Scientist: The starting design is a nanobody, numbered sequentially along its chain, with this sequence: QVQLVETGGGLVQPGGSLRLSCTASGFTVSSNFMTWYRQAPGKQRELVAVILSGNGDTNYTDSVRGRFTISRDNTKNMVYLQMNSLKPEDTAVYYCNVGGSFSWGQGTQVTVSS

Its target is cytochrome b562 from Bdellovibrionales, possibly just one domain of it: MRKFFALTLMTLTMVTTAAFAQDAGPAAGSLKHNMKEAGTLFKAIGATIADTTKNADNAQRAGQMADLFKLALNQTPDHLSEIPEAQRAEALKGYQEMIQKVIDHSLALQQAFLNNDNATAATIYKEMKELKSDGHDQYDP

Folding the sequences together gives this model.
């Protein structure tokens, strides 16, 4: 129940399971693929975040993360029905708000790289790490 | 040199259909995230549709889900956007791009007259 709620945020950063796919029962591979790619992009940005010669590459990586998170926003976990009915709308809303924050941060990160503002990029990157950690703690106890 | 050329825009009545085409050169569309974005007058550019590299999974912004379909033809190195049940709010310049790109071509104008 709460595991799926948190796993949607966790699979954005850590887990590549097929359990969250909404498209058809076996579409779980597409969610797993997206989350693996998002994690790879995030790590690549972190590894070169202070290197201004990588800013164009990192701007593209940040934009690709935003595209992947927009895909996650449009997916509703199959196991939402395991949450008590009175809490389902609030749980879905919380998930969607968290994903939207990560999208907004990814786009802001892209803009920081385009402006060659690596100090702002580092701040946004740190905030994104905290967002992923907070979502994990809240939704995967 | 990477280039993307959008075609297929035009004037259409509400409820009508259009198919946009994107011809890519300098890279392989099947190996990349491909996107359609649009920019309405006075608004920021917004994501419309994506098709992922590899397995070709697709997704859409909520306002076009069920009406628009992104696809690709790997043999011709092209990406398409089939737009059905068009509404006046779909009026925009439509852009094809590699996912995460920050440079844009000229796009193709779609106008849905009310």
């Amino acid at each position: 129940m709460r595991k799926f709620f948190a796993l949607t945020l966790m699979t954005l950063t850590m887990v590549t399971t097929a359990a969250f796919a909404q498209d058809a029962g076996p579409a779980a591979g597409s969610l797993k693929h997206n989350m693996k790619e998002a994690g790879t992009l995030f790590k690549a940005i972190g590894a070169t975040i202070a290197d201004t010669t990588k800013n164009a590459d990192n701007a593209q990586r940040a934009g690709q993360m935003a595209d992947l998170f927009k895909l996650a926003l449009n997916q509703t976990p199959d196991h939402l029905s395991e949450i008590p009915e009175a809490q389902r709308a609030e749980a879905l809303k919380g998930y969607q708000e968290m994903i939207q924050k990560v999208i907004d941060h990814s786009l802001a990160l892209q803009q920081a790289f385009l402006n060659n503002d690596n100090a702002t990029a580092a701040t946004i990157y740190k905030e994104m790490k905290e967002l992923k950690s907070d979502g994990h703690d809240q939704y995967d106890p | 040199q990477v280039q993307l050329v959008e075609t297929g825009g035009g004037l259409v009545q509400p409820g009508g259909s259009l198919r946009l085409s994107c011809t890519a050169s300098g890279f392989t569309v099947s190996s990349n995230f491909m996107t359609w974005y649009r920019q309405a007058p006075g608004k920021q550019r917004e994501l419309v549709a994506v098709i992922l590299s590899g397995n070709g999974d697709t997704n859409y912004t909520d306002s076009v889900r069920g009406r628009f379909t992104i696809s690709r033809d790997n043999t011709k190195n092209m990406v398409y956007l089939q737009m059905n049940s068009l509404k006046p709010e779909d009026t925009a310049v439509y852009y094809c791009n590699v996912g995460g790109s920050f440079s844009w071509g000229q796009g193709t104008q779609v106008t849905v007259s009310s």

How does the nanobody sit?

Colleague: Mostly against the target's helices. Its F33, in CDR1, rests on the target's Q64 and L68, while V50, L52 and N59, in CDR2, gather around L71. From the framework, Y37 hydrogen-bonds to the target's D67 and L47 lies against K70. In CDR3, the G99 backbone bonds to the target's Q64, the G100 backbone to D67 and Q110, and F102 leans on A59 and L114. All the structures and outcomes here are computed, not measured.

Scientist: Call that the baseline, and let any candidate that beats it take over. What does F33→M do?

Colleague: It is a better predicted binder and becomes the baseline. Methionine keeps the ring's contacts with the target's Q64 and L68 and adds D67, perhaps because a flexible chain follows the helix surface more closely. The pose also shifts, and the binder's D62 gains a hydrogen bond to the backbone of the target's T76, so the benefit may not all be local.

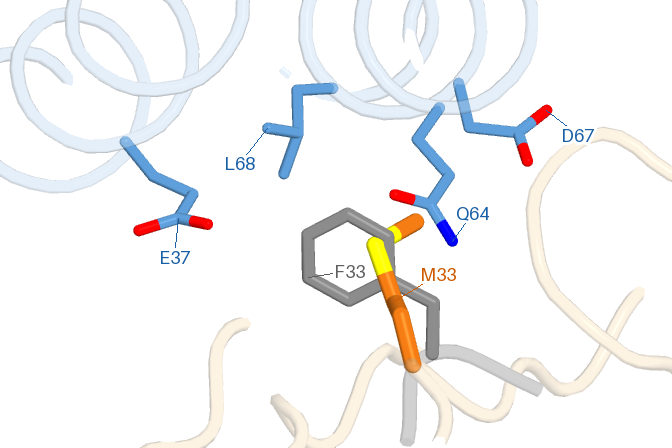
F33→M beside the target's E37, Q64, D67 and L68, with the old side chain gray, the new one orange and the target's residues blue. Here and below, any dashes link polar atoms that lie close in one sampled model; a bond that most other predictions lack is treated as absent in the text.

Scientist: And next door, N32→T?

Colleague: The predicted effect is positive, so we keep it. Asparagine only grazes the target's Q60, whereas threonine hydrogen-bonds to both Q60 and Q64. Glutamine amides can donate and accept hydrogen bonds, which makes them natural partners for a hydroxyl.

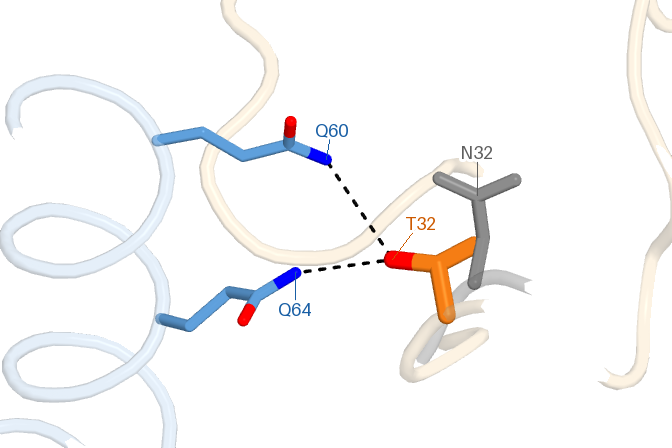
N32→T with the target's Q60 and Q64.

Scientist: What about N59→Q/V98→T/G100→R/F102→Y?

Colleague: It is far inferior by the score, and the model cannot place it reliably. In the baseline, N59 bonds to the target's Q75 and S30 backbone and touches L71. In CDR3, V98 brushes Q60, G100 has its backbone bonds, and F102 lies against Q110 and L114. Arginine might crowd the space around glycine, but no single change can be blamed.

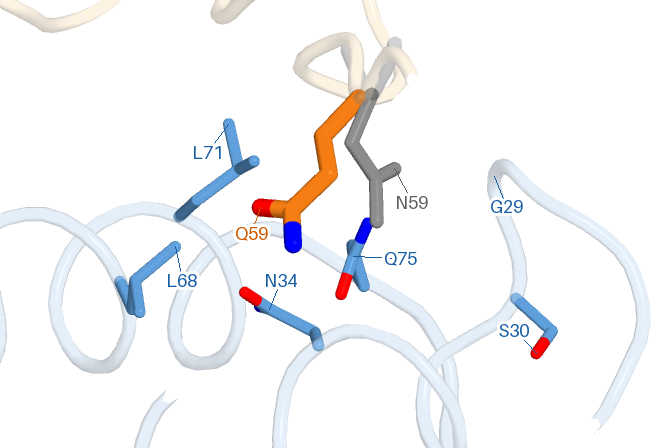
N59→Q, laid onto the baseline's pose, with the target's G29, S30, N34, L68, L71 and Q75.

Scientist: Suppose we make M33→N.

Colleague: That candidate is much less likely to bind, by the model. No dependable arrangement replaces methionine's fit against the target's Q64, D67 and L68. A short, polar amide is probably a poor cover for the leucine, which both phenylalanine and methionine reach.

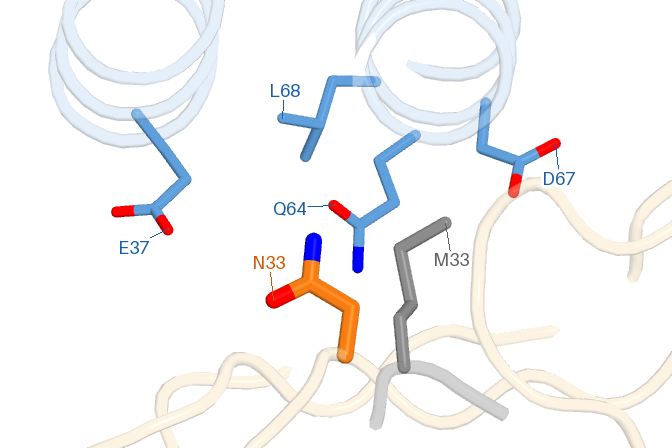
M33→N with the target's E37, Q64, D67 and L68.

Scientist: How does L52→V/D57→N/G99→S/G100→E fare?

Colleague: The predicted effect is strongly negative, and the binder's placement becomes uncertain. In the baseline, its L52 touches the target's E37, its D57 bonds to H33, and both glycines bond through their backbones. Glutamate at 100 could bring a negative charge up to the target's D67, though that is only one suspect.

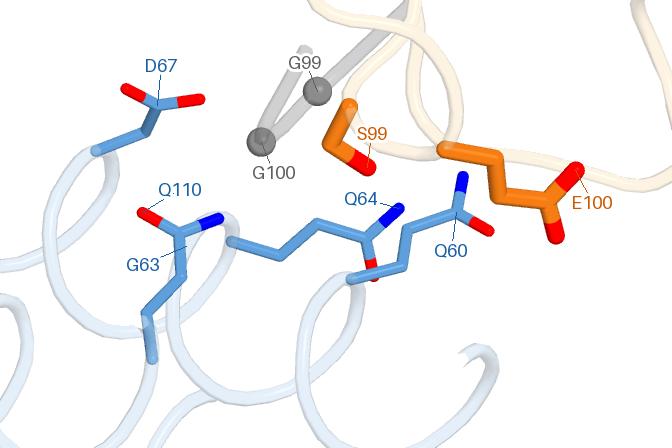
G100→E and G99→S, laid onto the baseline's pose, with the target's Q60, G63, Q64, D67 and Q110.

Scientist: Take L52→M/D57→G/T58→V/G100→P.

Colleague: It is a far poorer predicted binder, with no trustworthy pose. The binder's T58 has no lasting contact to lose, but glycine at 57 removes the side chain that meets the target's H33. Proline at 100 restricts the loop and lacks a backbone NH, which could undo the bonding to D67 and Q110. These effects can't be separated.

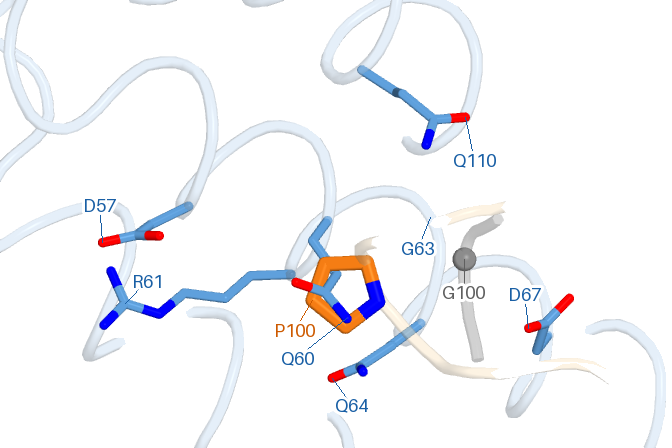
G100→P, laid onto the baseline's pose, with the target's D57, Q60, R61, G63, Q64, D67 and Q110.

Scientist: What happens with G99→H alone?

Colleague: By the score it is greatly inferior, and no clear complex emerges. Glycine brings its backbone close enough to bond to the target's Q64. I infer that there is little room for a ring, or that the loop needs a bend that glycine makes easily.

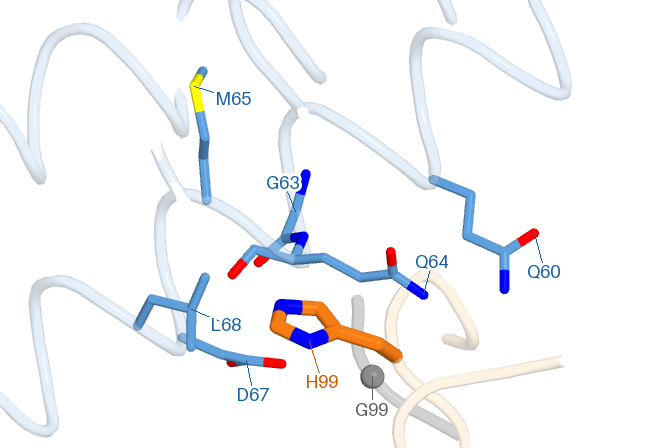
G99→H, laid onto the baseline's pose, with the target's Q60, G63, Q64, M65, D67 and L68.

Scientist: Back in CDR1, what of M33→P?

Colleague: The model makes it far less likely to bind and cannot settle on a position for it. Proline is largely nonpolar, but it probably lacks methionine's reach across the target's Q64, D67 and L68, and it may distort the binder's backbone.

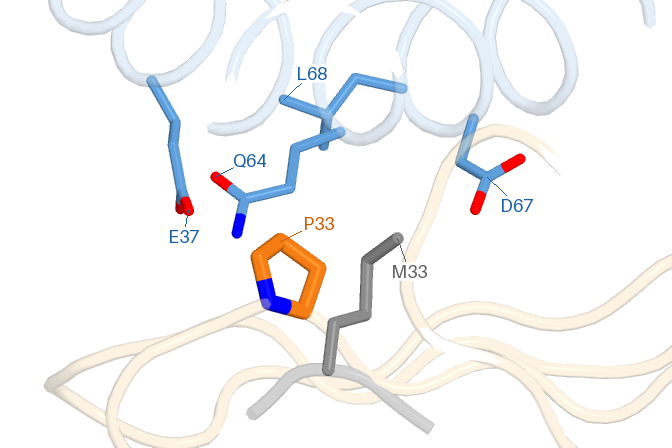
M33→P with the target's E37, Q64, D67 and L68.

Scientist: And M33→S/N59→R/G99→N/G100→L?

Colleague: Its predicted effect is heavily negative, leaving the docking unresolved. It alters the methionine over the target's L68, the asparagine linking S30 and Q75, and both glycines. Earlier single changes cast suspicion on positions 33 and 99, but this candidate isolates nothing.

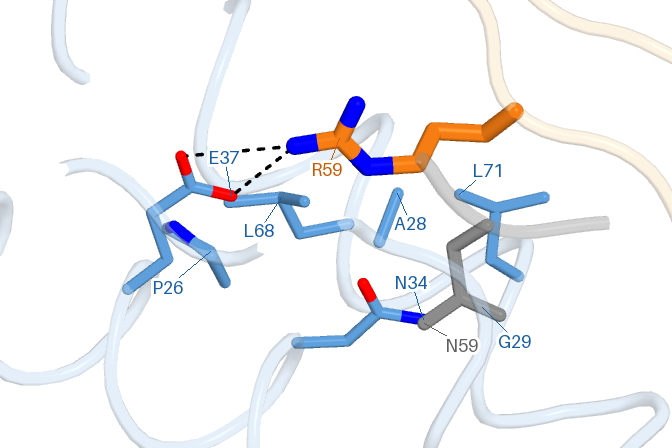
N59→R with the target's P26, A28, G29, N34, E37, L68 and L71.

Scientist: What does N59→T do by itself?

Colleague: It makes a poorer predicted binder. Threonine still touches the target's L71, and it picks up G29 and a hydrogen bond to N34. But the bonds to Q75 and the S30 backbone go, and the binder's M33 loses touch with D67. Asparagine's bridge between two stretches of the target seems worth more than the new contacts.

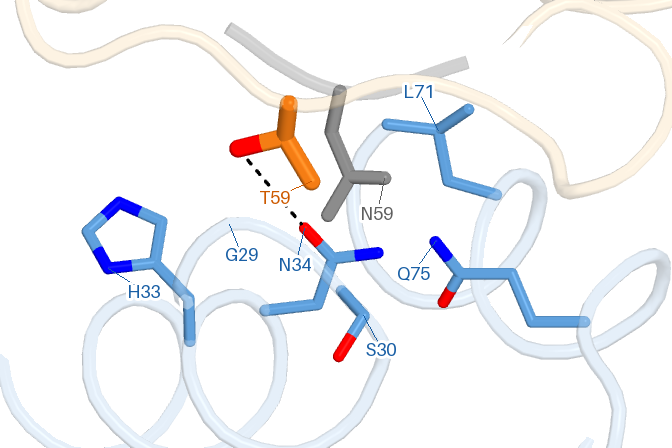
N59→T with the target's G29, S30, H33, N34, L71 and Q75.

Scientist: How about T35→N, in CDR1?

Colleague: That is superior by the score and becomes the baseline. Threonine hardly reaches the target's D67, while asparagine hydrogen-bonds to it. The amide extends a little farther and offers a donor to the carboxylate, which plausibly explains the gain.

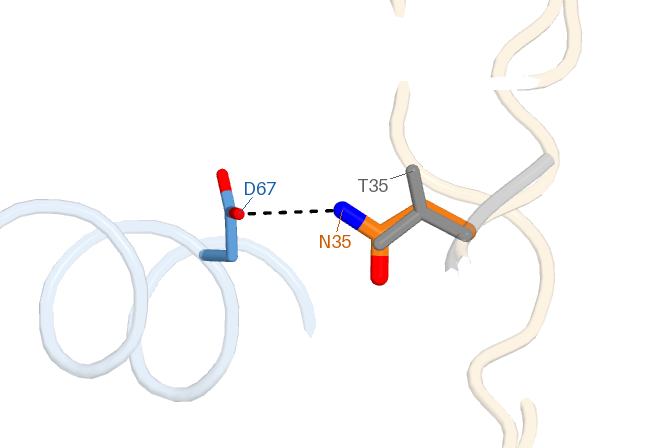
T35→N with the target's D67.

Scientist: Then T32→Q/L52→M/V98→L/F102→D?

Colleague: This candidate is more likely to bind, by the model, and the whole set carries forward. The contacts don't explain why. The binder's Q32 keeps the bond to the target's Q60 but drops Q64, M52 touches E37 as leucine does, and L98 still only skims Q60. D102 gives up phenylalanine's contacts with Q110 and L114. Elsewhere, the G99 backbone bonds to Q60 in place of Q64, and the binder's D57 comes near the similarly charged E37. No one change earns the credit.

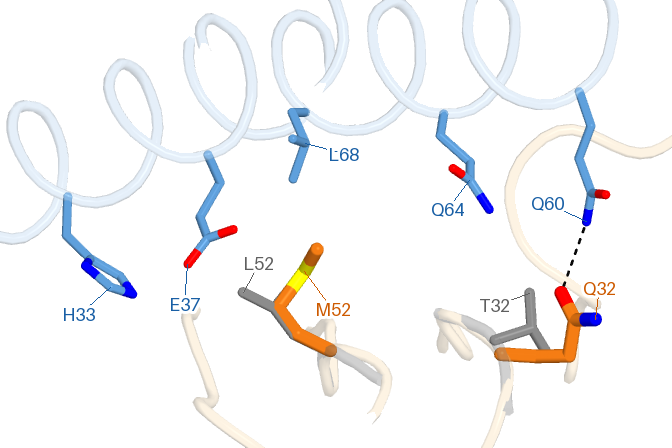
L52→M and T32→Q with the target's H33, E37, Q60, Q64 and L68.

Scientist: From that baseline, what about G99→D?

Colleague: It is a much poorer predicted binder, without a reliable pose. Glycine's backbone bond to the target's Q60 may depend on a close approach that a side chain obstructs. Repulsion from the target's D67 could contribute, but charge wouldn't explain the histidine result.

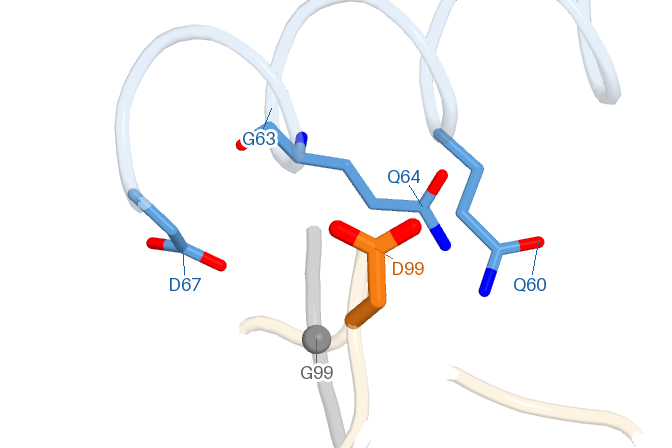
G99→D, laid onto the baseline's pose, with the target's Q60, G63, Q64 and D67.

Scientist: What if we revert with N35→T?

Colleague: The predicted effect is negative, so asparagine stays. Its hydrogen bond to the target's D67 fades to a marginal contact, and the binder's G99 also loses its bond to Q60. Asparagine thus beats threonine in two backgrounds, and it may help steady CDR3.

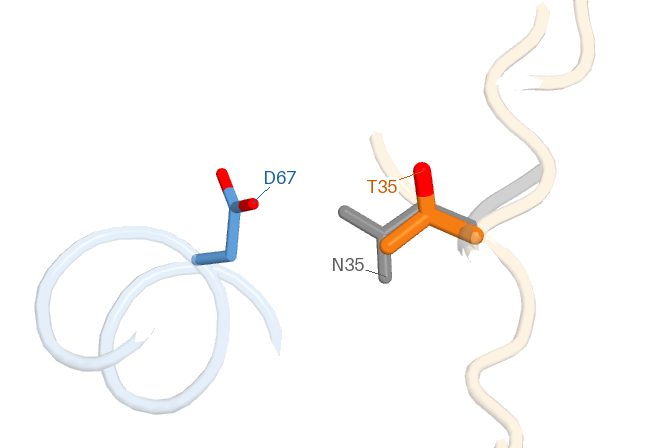
N35→T with the target's D67.

Scientist: And D57→N, in CDR2?

Colleague: It is about level by the score, and the baseline keeps D57. Aspartate rests against the target's H33 and bonds to it, but sits near the negative E37. Asparagine removes that repulsion and bonds to E37, while giving up H33. The gain and loss appear to cancel.

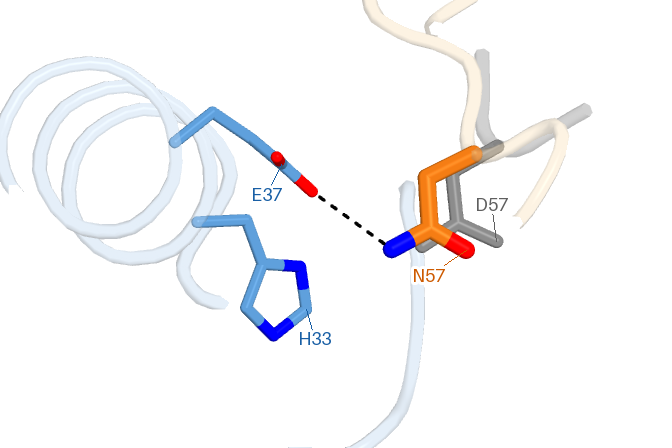
D57→N with the target's H33 and E37.

Scientist: What does N35→Y give?

Colleague: A candidate far less likely to bind, by the model, and with no well-defined placement. Tyrosine can donate a hydrogen bond too, but its ring is probably too bulky for the spot where asparagine meets the target's D67. Even the small threonine preserves the pose.

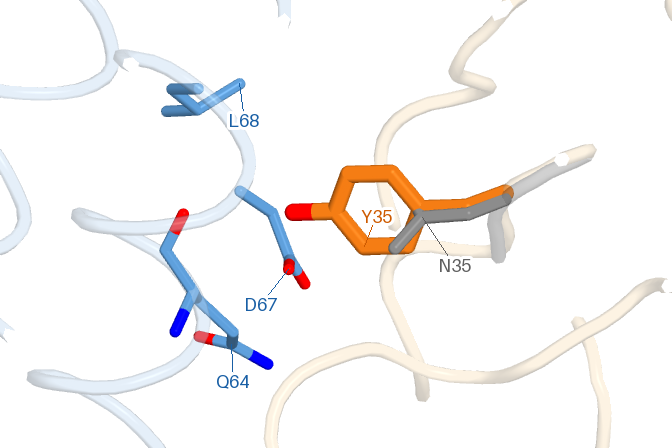
N35→Y, laid onto the baseline's pose, with the target's Q64, D67 and L68.

Scientist: And G99→L?

Colleague: The score finds it far inferior, again with the pose in doubt. Leucine replaces the glycine whose backbone bonds to the target's Q60. Aromatic, acidic and aliphatic side chains all fare badly here, which points to space or backbone shape more than to polarity.

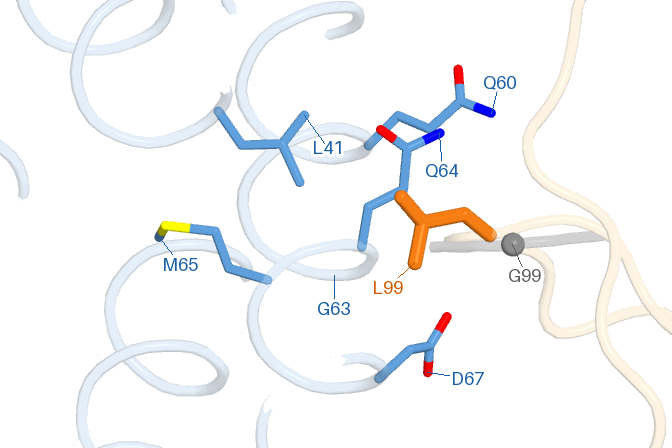
G99→L, laid onto the baseline's pose, with the target's L41, Q60, G63, Q64, M65 and D67.

Scientist: Which design comes out best overall?

Colleague: The standing baseline, which differs from the start by N32→Q/F33→M/T35→N/L52→M/V98→L/F102→D. It is a far better predicted binder, and the model is confident of its interface. Its sequence is: QVQLVETGGGLVQPGGSLRLSCTASGFTVSSQMMNWYRQAPGKQRELVAVIMSGNGDTNYTDSVRGRFTISRDNTKNMVYLQMNSLKPEDTAVYYCNLGGSDSWGQGTQVTVSS

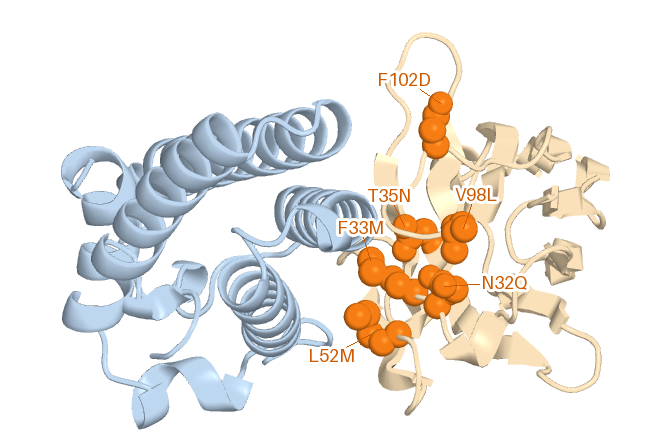
The whole final complex, with the target pale blue, the binder pale orange and the side chains that differ from the start as orange spheres.

Scientist: So what does this target want from a binder?

Colleague: The predictions favor hydrogen bonds to its D67, supplied by the binder's N35, Y37 and G100 backbone, with nonpolar cover alongside. That means a long, flexible methionine at 33 over the target's L68, and L47 and V50 against L71. They also favor a polar partner for the target's Q60 at position 32, and asparagine at 59 to bridge S30 and Q75. The binder's framework residues 60 to 62 extend the interface along the target's N74, Q75 and T76, though no candidate changes them.

Position 57 takes aspartate or asparagine about equally, and the ring at 102 is dispensable, at least alongside the accompanying changes. The predictions favor keeping glycine at 99, and probably at 100, although that one is only ever changed in combination. They argue against a short polar residue or proline at 33, a bulky ring at 35, and side chains at 99, where the backbone itself meets the target.